Side-chain replacements in a nanobody against a translation elongation factor-like protein

The starting design is a nanobody (VHH) modelled against a translation elongation factor-like protein from Candidatus Peregrinibacteria, possibly a single domain of it. All structures and effects on binding described here come from computation, and none is measured.

Target: MMQRLIGKVVHYYDRIGVAIIDLKEPLHVGDMVMLKKGDRIMPQRIDSIEIEHASVPAAKAGDIVGVKVDNEVHEGTVVLPG

Starting design: QVQLVESGGGLVQAGDSLRLSCAASGRTSDLVFMGWFRQALGKEREFVAVIIRSNGSTYYTDSVKGRFTISRDNAKNTVYLQMNSLKPEDTAVYYCARIKTMIENGYVDPSDVDYWGQGTQVTVSS

Computed backbone of the complex, before any changes:
């Protein structure tokens, strides 16, 4: 099913389009994911990952990361495999 | 950009089966949601089915549930629609679509499609 959870958005900075995501699984630059905001599901390519203002090529389960997203999201948006 | 090419349409009798194919070419890495729509003469284009690449989940409009099956071959970038127990009301031009967003219940509005194929005619005689 569509039940594998990559992470959840815990904050969104709307001025710069950055979602702060609490990861439950690894995430790599270049991954395709789906963002589920309420009942709407949107594809998102992961073009960059930031941890504490530094760009990283990958992040692990348990990391809190910043990701620039194409469409507005909110706290509670789930990140699913794309 | 992506090109979508449908094939497999034709004239059949009620109760027959047909299998439609949609070959995708070009930039295929973004083909997360792929689906089929249809348009009967004098009607608006309507959602038929969608498949999600990552997990193979499928959703169908009510009128085709149990009769139609959407499937996908990721290696070939090809989406299929197996249409069984065809009825005259299934007569339409069938369009392959790349969908940019969808609703959790599986419904897809035509305005959420960004690439359409040219369509293939399916005609079901009684």
């Amino acid at each position: 099913m569509m039940q594998r959870l990559i992470g959840k958005v815990v904050h969104y900075y709307d001025r710069i389009g950055v979602a702060i995501i609490d990861l439950k699984e690894p995430l790599h630059v270049g991954d395709m994911v789906m963002l589920k905001k309420g009942d709407r599901i949107m594809p998102q390519r992961i073009d960059s990952i930031e941890i504490e203002h530094a760009s990283v090529p990958a992040a692990k389960a348990g990391d809190i990361v910043g990701v620039k997203v194409d469409n507005e999201v909110h706290e509670g948006t789930v990140v699913l495999p794309g | 950009q992506v090109q979508l090419v449908e094939s497999g349409g034709g004239l059949v009798q009620a109760g027959d089966s047909l299998r439609l194919s949609c070959a995708a070419s070009g930039r295929t890495s973004d083909l997360v949601f792929m689906g089929w729509f249809r348009q009967a003469l004098g009607k608006e284009r309507e959602f038929v089915a969608v498949i999600i690449r990552s997990n193979g989940s499928t959703y169908y409009t009510d009128s085709v549930k149990g009769r139609f099956t959407i499937s996908r071959d990721n290696a070939k970038n090809t989406v299929y629609l197996q249409m069984n127990s065809l009825k005259p009301e299934d007569t339409a031009v069938y369009y392959c679509a790349r969908i940019k967003t969808m609703i959790e219940n599986g419904y897809v509005d035509p305005s959420d499609v960004d690439y359409w194929g040219q369509g293939t005619q399916v005609t079901v005689s009684s």

Residues are numbered sequentially along each chain, not by an antibody scheme. The nanobody meets a face of the target made of strands and neighbouring loops. In CDR1, V32 and F33 rest against target M34 and P43, with V32 also reaching G82 and F33 reaching I41, while R27 lies near the similarly charged target R45. In CDR2, I52 contacts target M34, S54 hydrogen-bonds to the backbone of P81, and N55 lies against M1.

CDR3 runs along target residues 39 to 41. Binder M102 and E104 form backbone-to-backbone hydrogen bonds with I41 and D39, respectively, and T101 hydrogen-bonds to R40 and the I41 backbone. Binder E104 and D112 form salt bridges with target K36 and R40. Each variant is made from, and compared with, the best design so far, called the baseline.

1. With V32P in CDR1, the binder is predicted to underperform the baseline. Valine sits against target M34, P43 and G82, whereas the proline variant cannot be placed with confidence. Proline is also nonpolar, but it restricts the backbone and lacks an amide hydrogen, so it may distort the loop that presents this contact. V32 stays.

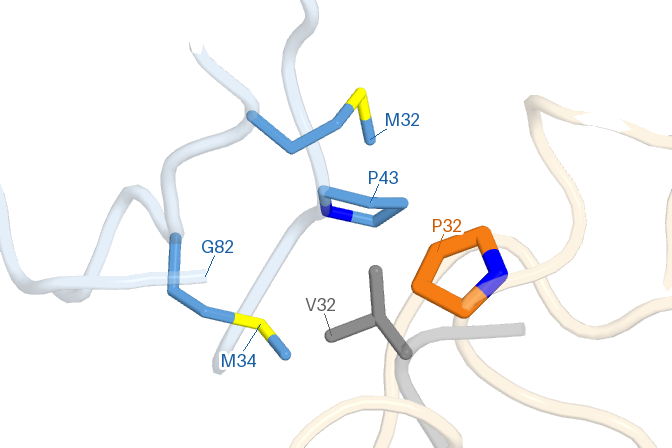
V32P beside target M32, M34, P43 and G82, with the old side chain gray, the new one orange and target residues blue. In every panel, a dashed line is a polar contact in that particular model; the text follows the consensus of the predictions, so the two can differ.

2. With S54L in CDR2, the binder is expected to bind less tightly. The serine hydrogen-bonds to the backbone of target P81 and lies against G82, at the end of the target chain. The leucine variant has no reliable docking position. A larger side chain without a hydroxyl probably suits this close approach to the backbone poorly, and S54 is retained.

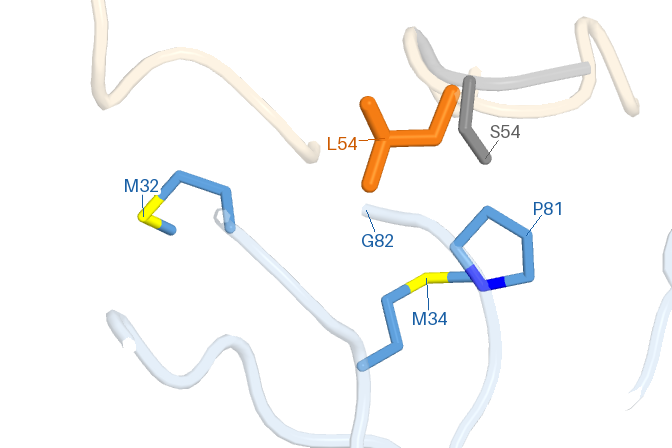
S54L, laid onto the earlier design's pose, near target M32, M34, P81 and G82.

3. In predicted binding, the T101M variant is greatly improved. In CDR3, threonine hydrogen-bonds to target R40 and the backbone of I41, while methionine instead lies along R40 and M42. The salt bridge between binder D112 and R40 also disappears. A long, flexible, nonpolar side chain can cover both a methionine and the hydrocarbon stem of an arginine, which appears to outweigh the lost polar contacts. This variant becomes the baseline.

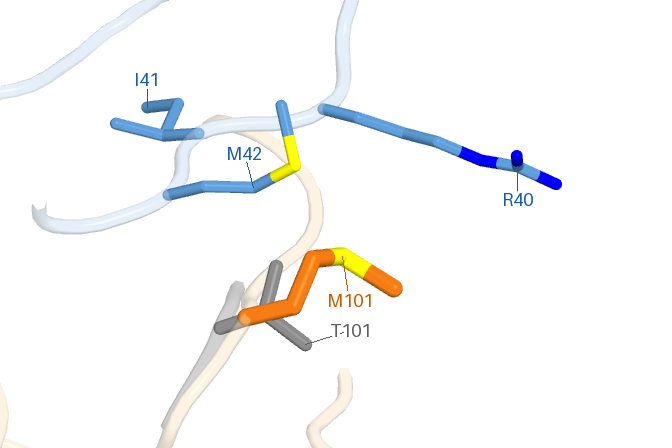
T101M with target R40, I41 and M42.

4. It would seem that S29R in CDR1 leaves predicted affinity about where it was. Serine hydrogen-bonds to target R45. Arginine bonds to the backbone of target G30 instead, and brings its positive charge close to that of R45. The new bond may compensate for the old one and for any repulsion. The baseline keeps S29.

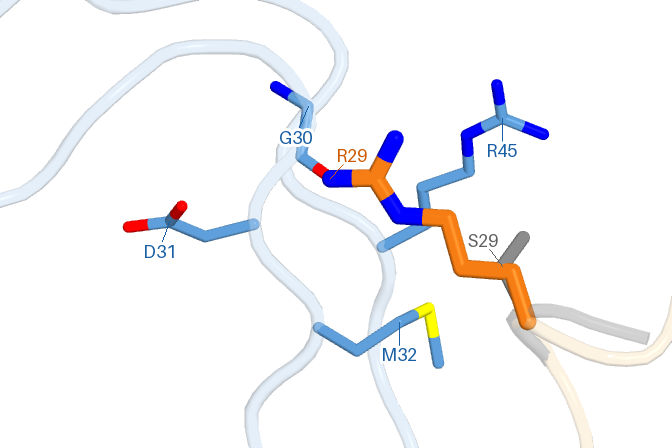
S29R with target G30, D31, M32 and R45.

5. Introducing R53Q in CDR2 is predicted to lower binding sharply. The arginine only grazes target M32 and G82, and glutamine makes no persistent contact with the target, although binder F33 gains one with M42. These small differences do not explain so large a loss. Arginine may contribute through its charge or by supporting the loop, and it is kept.

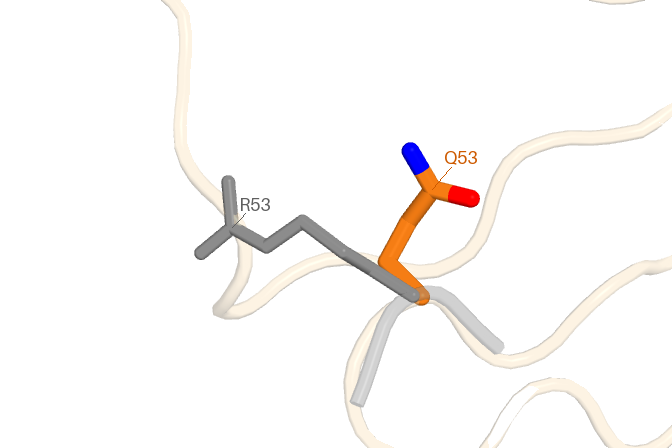
R53Q, with the old binder laid onto the new pose and no target residue close enough to be drawn.

6. The modelled complex with the I52L variant is less tightly bound than the baseline complex. Isoleucine in CDR2 contacts target M34. Leucine keeps that contact and also reaches M1, but binder S54 loses its hydrogen bond to the P81 backbone. Moving the branch point of the side chain may shift the loop enough to cost more than the added contact provides. I52 is retained.

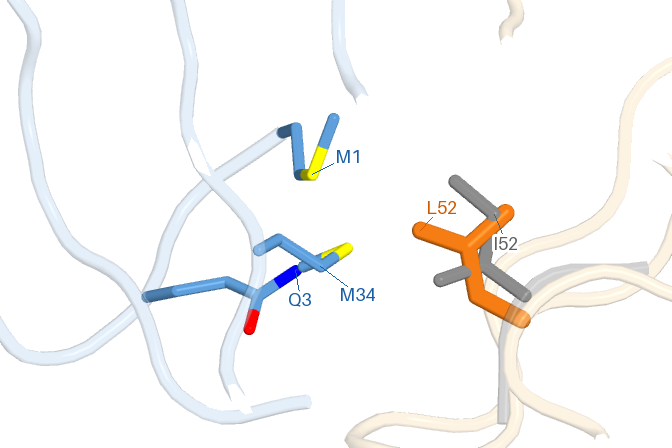
I52L with target M1, Q3 and M34.

7. With D30V in CDR1, predicted performance falls far below the baseline. The aspartate forms a salt bridge with target R45, and with valine the binder has no dependable placement. Valine can neither balance the arginine's charge nor hydrogen-bond to it through its side chain, which is a plausible cause of the loss. D30 stays.

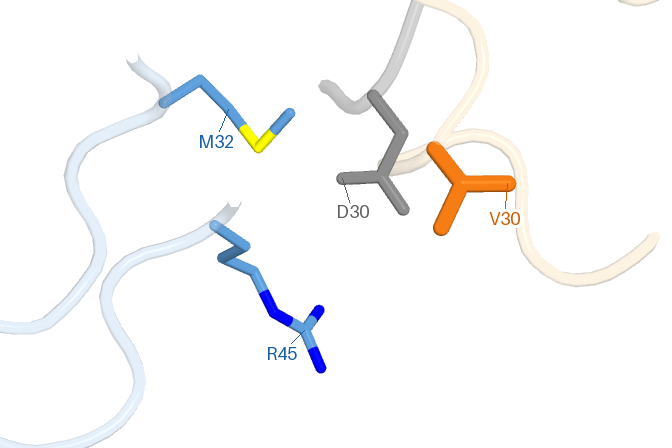
D30V with target M32 and R45.

8. With N55W in CDR2, the binder is expected to bind much less tightly. Asparagine rests against M1 and Q3 at the target's N-terminus, while the tryptophan variant yields only an uncertain complex. The large indole ring may not fit here, or may be incompatible with the turn of the loop. The replacement is dropped.

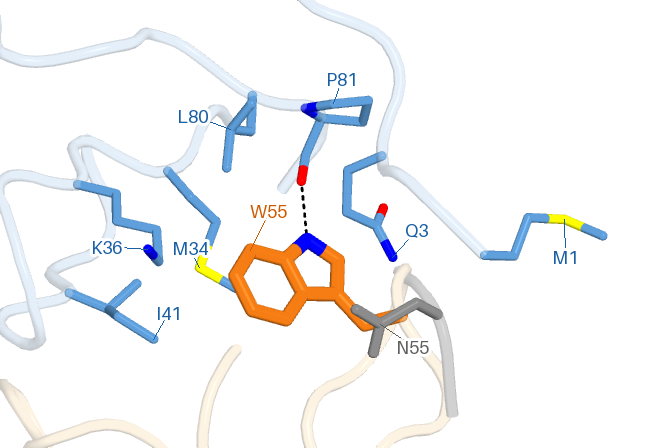
N55W among target M1, Q3, M34, K36, I41, L80 and P81.

9. In predicted binding, the E104W variant is severely impaired. This CDR3 glutamate lies against target K36, D39 and I41, forms a salt bridge with K36 and pairs its backbone with that of D39. The tryptophan variant cannot be docked with confidence. It removes the charge that complements the lysine, and its bulk may also disturb the backbone pairing. E104 is kept.

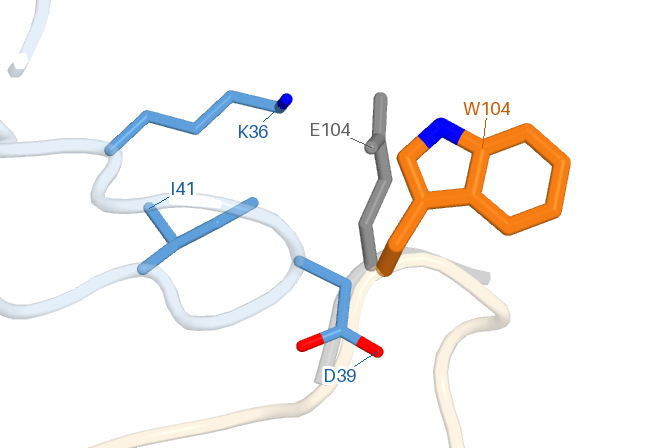
E104W with target K36, D39 and I41.

10. D30Y appears to leave computed affinity far lower. The salt bridge from CDR1 to target R45 is again removed, and no trustworthy arrangement of the complex emerges. Tyrosine can hydrogen-bond and can stack against arginine, yet it does not rescue this position. Together with the valine result, this suggests a need for the small acidic side chain, which is retained.

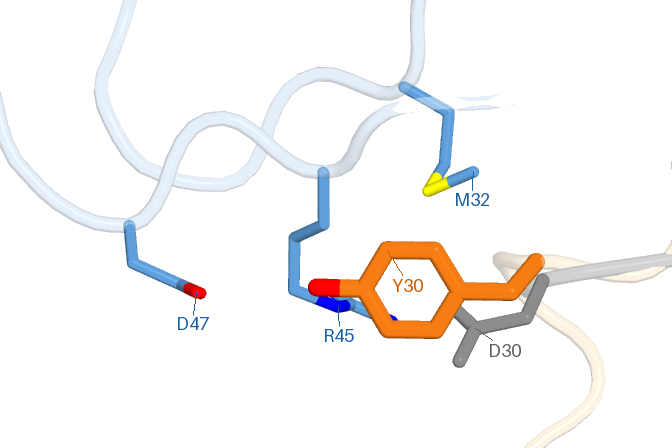
D30Y, laid onto the earlier design's pose, near target M32, R45 and D47.

11. Introducing I103L in CDR3 is predicted to raise binding. Isoleucine lies against target D39, whereas leucine only brushes D39 and R40, so added contact does not account for the gain. The position falls between binder M102 and E104, whose backbones pair with the target, and leucine may accommodate that geometry more easily. The baseline now carries T101M/I103L.

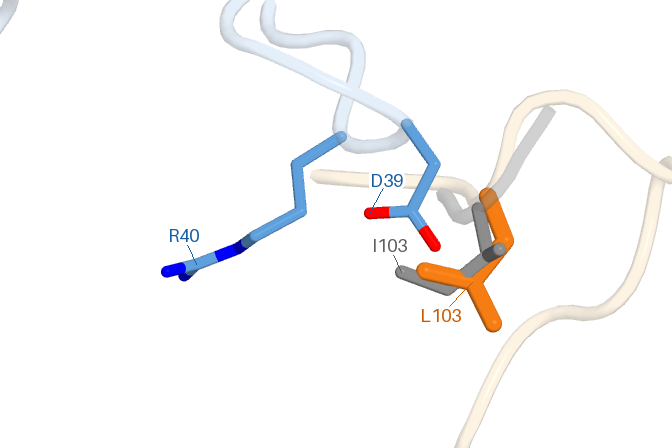
I103L with target D39 and R40.

12. The modelled complex with the F33L variant is more tightly bound than the baseline complex. Phenylalanine in CDR1 spans target M34, I41, M42 and P43. Leucine retains only the P43 contact, but binder M102 now settles against I41. The smaller side chain may leave room for CDR3 to fit more closely, so that a reduced footprint at one position benefits the whole interface. F33L joins the baseline.

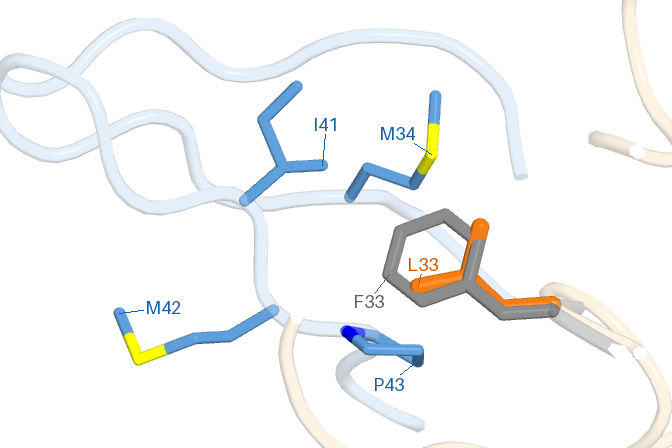
F33L with target M34, I41, M42 and P43.

13. With D30I, the binder is predicted to underperform the baseline by a wide margin. The salt bridge to target R45 is lost and the binder shifts, leaving isoleucine in faint contact with target D70. Binder S29 loses its hydrogen bond to R45, and V32 leaves M34 and G82. A new contact from binder K100 to N71 and the return of the D112 salt bridge with R40 do not compensate. As with valine and tyrosine, the result suggests that aspartate helps position CDR1, and D30 stays.

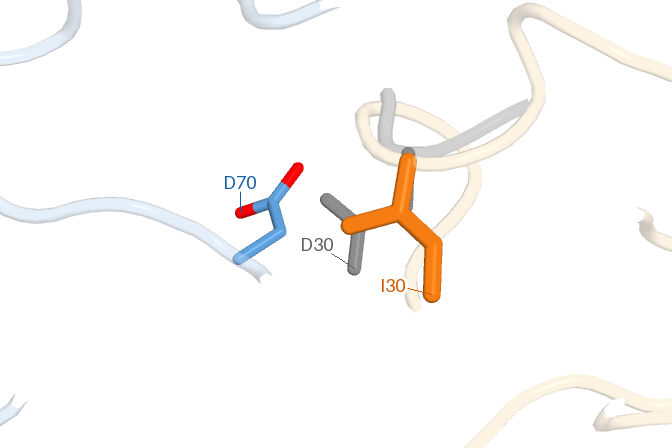
D30I near target D70, with the old binder laid onto the new pose.

14. With M101T, which restores the original CDR3 residue, the binder is expected to bind less tightly. Threonine here contacts target R40 and M42, as methionine does, and binder D112 regains its salt bridge with R40. The identity of the partners therefore does not explain the loss, but the longer methionine probably covers them better. Methionine is preferred in both backgrounds and is kept.

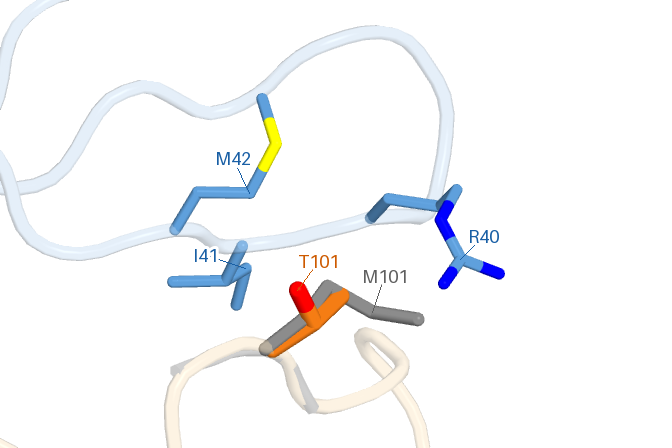
M101T with target R40, I41 and M42.

15. In predicted binding, the S54N variant is impaired. Asparagine stays against target P81 and G82 but lacks the serine's hydrogen bond to the P81 backbone. Binder D30 gains a contact with target M32. Since both leucine and asparagine fare worse, polarity alone seems insufficient, and this CDR2 site probably favors the small size and short reach of serine. S54 is retained.

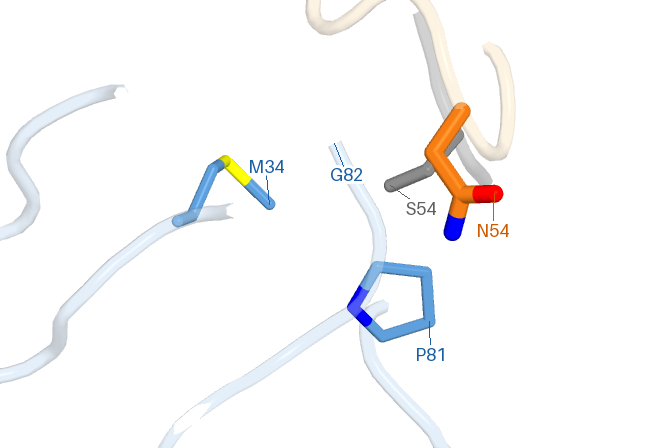
S54N with target M34, P81 and G82.

16. S29Y seems to leave computed affinity roughly unchanged. Like serine, tyrosine hydrogen-bonds to target R45, and it also lies against R45 and M32. Binder D30 gains contact with target M32 but loses its salt bridge to R45. These changes may cancel, which suggests that the bridge can be spared when a neighbour engages R45 and the aspartate itself remains. The baseline keeps S29.

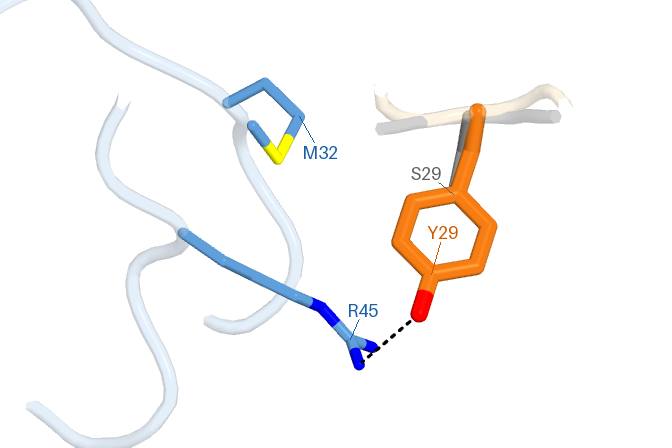
S29Y with target M32 and R45.

17. Introducing N55G is predicted to leave binding essentially intact. In the current baseline, asparagine only skims target M1, and glycine is similarly marginal at Q3. Binder S54 exchanges its hydrogen bond to P81 for a backbone hydrogen bond to Q3, while binder R53 and D30 come to rest on target G82 and M32, respectively. Taken with the tryptophan result, this suggests that the side chain is dispensable but bulk is poorly tolerated. N55 stays.

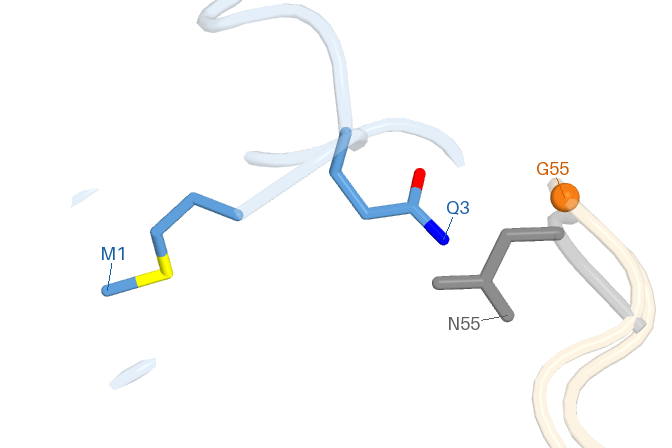
N55G with target M1 and Q3.

18. The modelled complex with the R27L variant is much less tightly bound than the baseline complex. This CDR1 arginine makes only fleeting contact with target R45, and leucine has no lasting partner on the target. Removing a positive charge near R45 might look helpful, but binder D30 loses its salt bridge to R45, V32 leaves G82, and S54 loses its hydrogen bond to P81. R27 may therefore organize the loop that carries these CDR1 contacts, and it is retained.

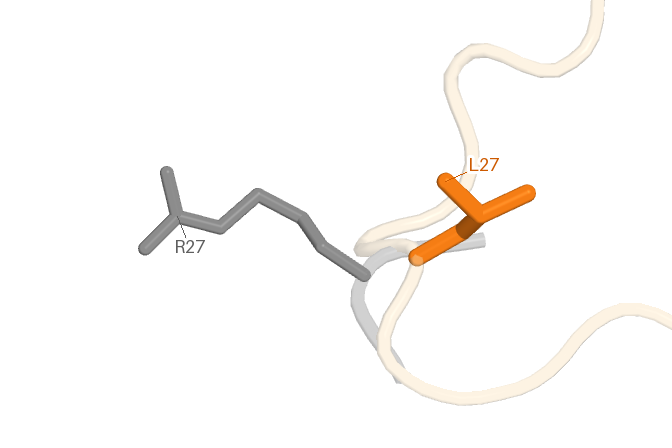
R27L, with the old binder laid onto the new pose and no target residue close enough to be drawn.

The best design overall is F33L/T101M/I103L. Its interface is modelled with confidence, and it is predicted to bind far better than the starting design.

Final design: QVQLVESGGGLVQAGDSLRLSCAASGRTSDLVLMGWFRQALGKEREFVAVIIRSNGSTYYTDSVKGRFTISRDNAKNTVYLQMNSLKPEDTAVYYCARIKMMLENGYVDPSDVDYWGQGTQVTVSS

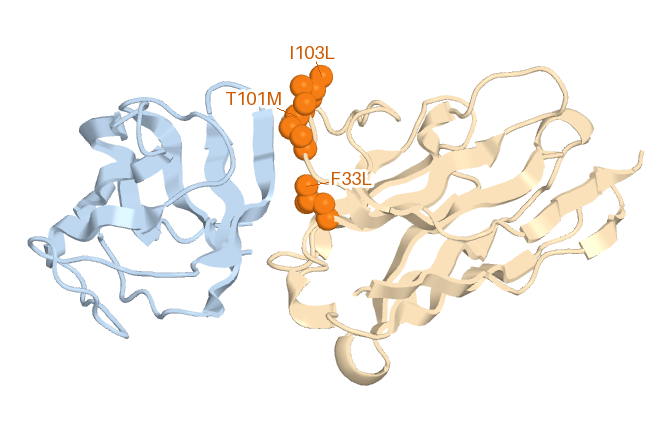
The final complex, with the target pale blue, the binder pale orange and the side chains that differ from the start as orange spheres.

Against this target, the predictions favor a nonpolar centre flanked by complementary charges. In CDR3, a long nonpolar side chain at 101 covers target R40 and M42, the backbones of M102 and E104 pair with I41 and D39, and leucine is preferred to isoleucine between them. Moderately sized aliphatic residues, V32, L33 and I52, suit the patch around target M34 and P43. Acidic D30 and E104 meet target R45 and K36, and the small hydroxyl side chain of S54 suits the P81 backbone.

The predictions disfavor nonpolar or aromatic replacements for those acidic residues, proline at 32, leucine at 52, larger side chains at 54 and tryptophan at 55. They also favor keeping R27 and R53, despite how little these touch the target. Position 29 accepts arginine or tyrosine, and position 55 accepts glycine, without a clear gain.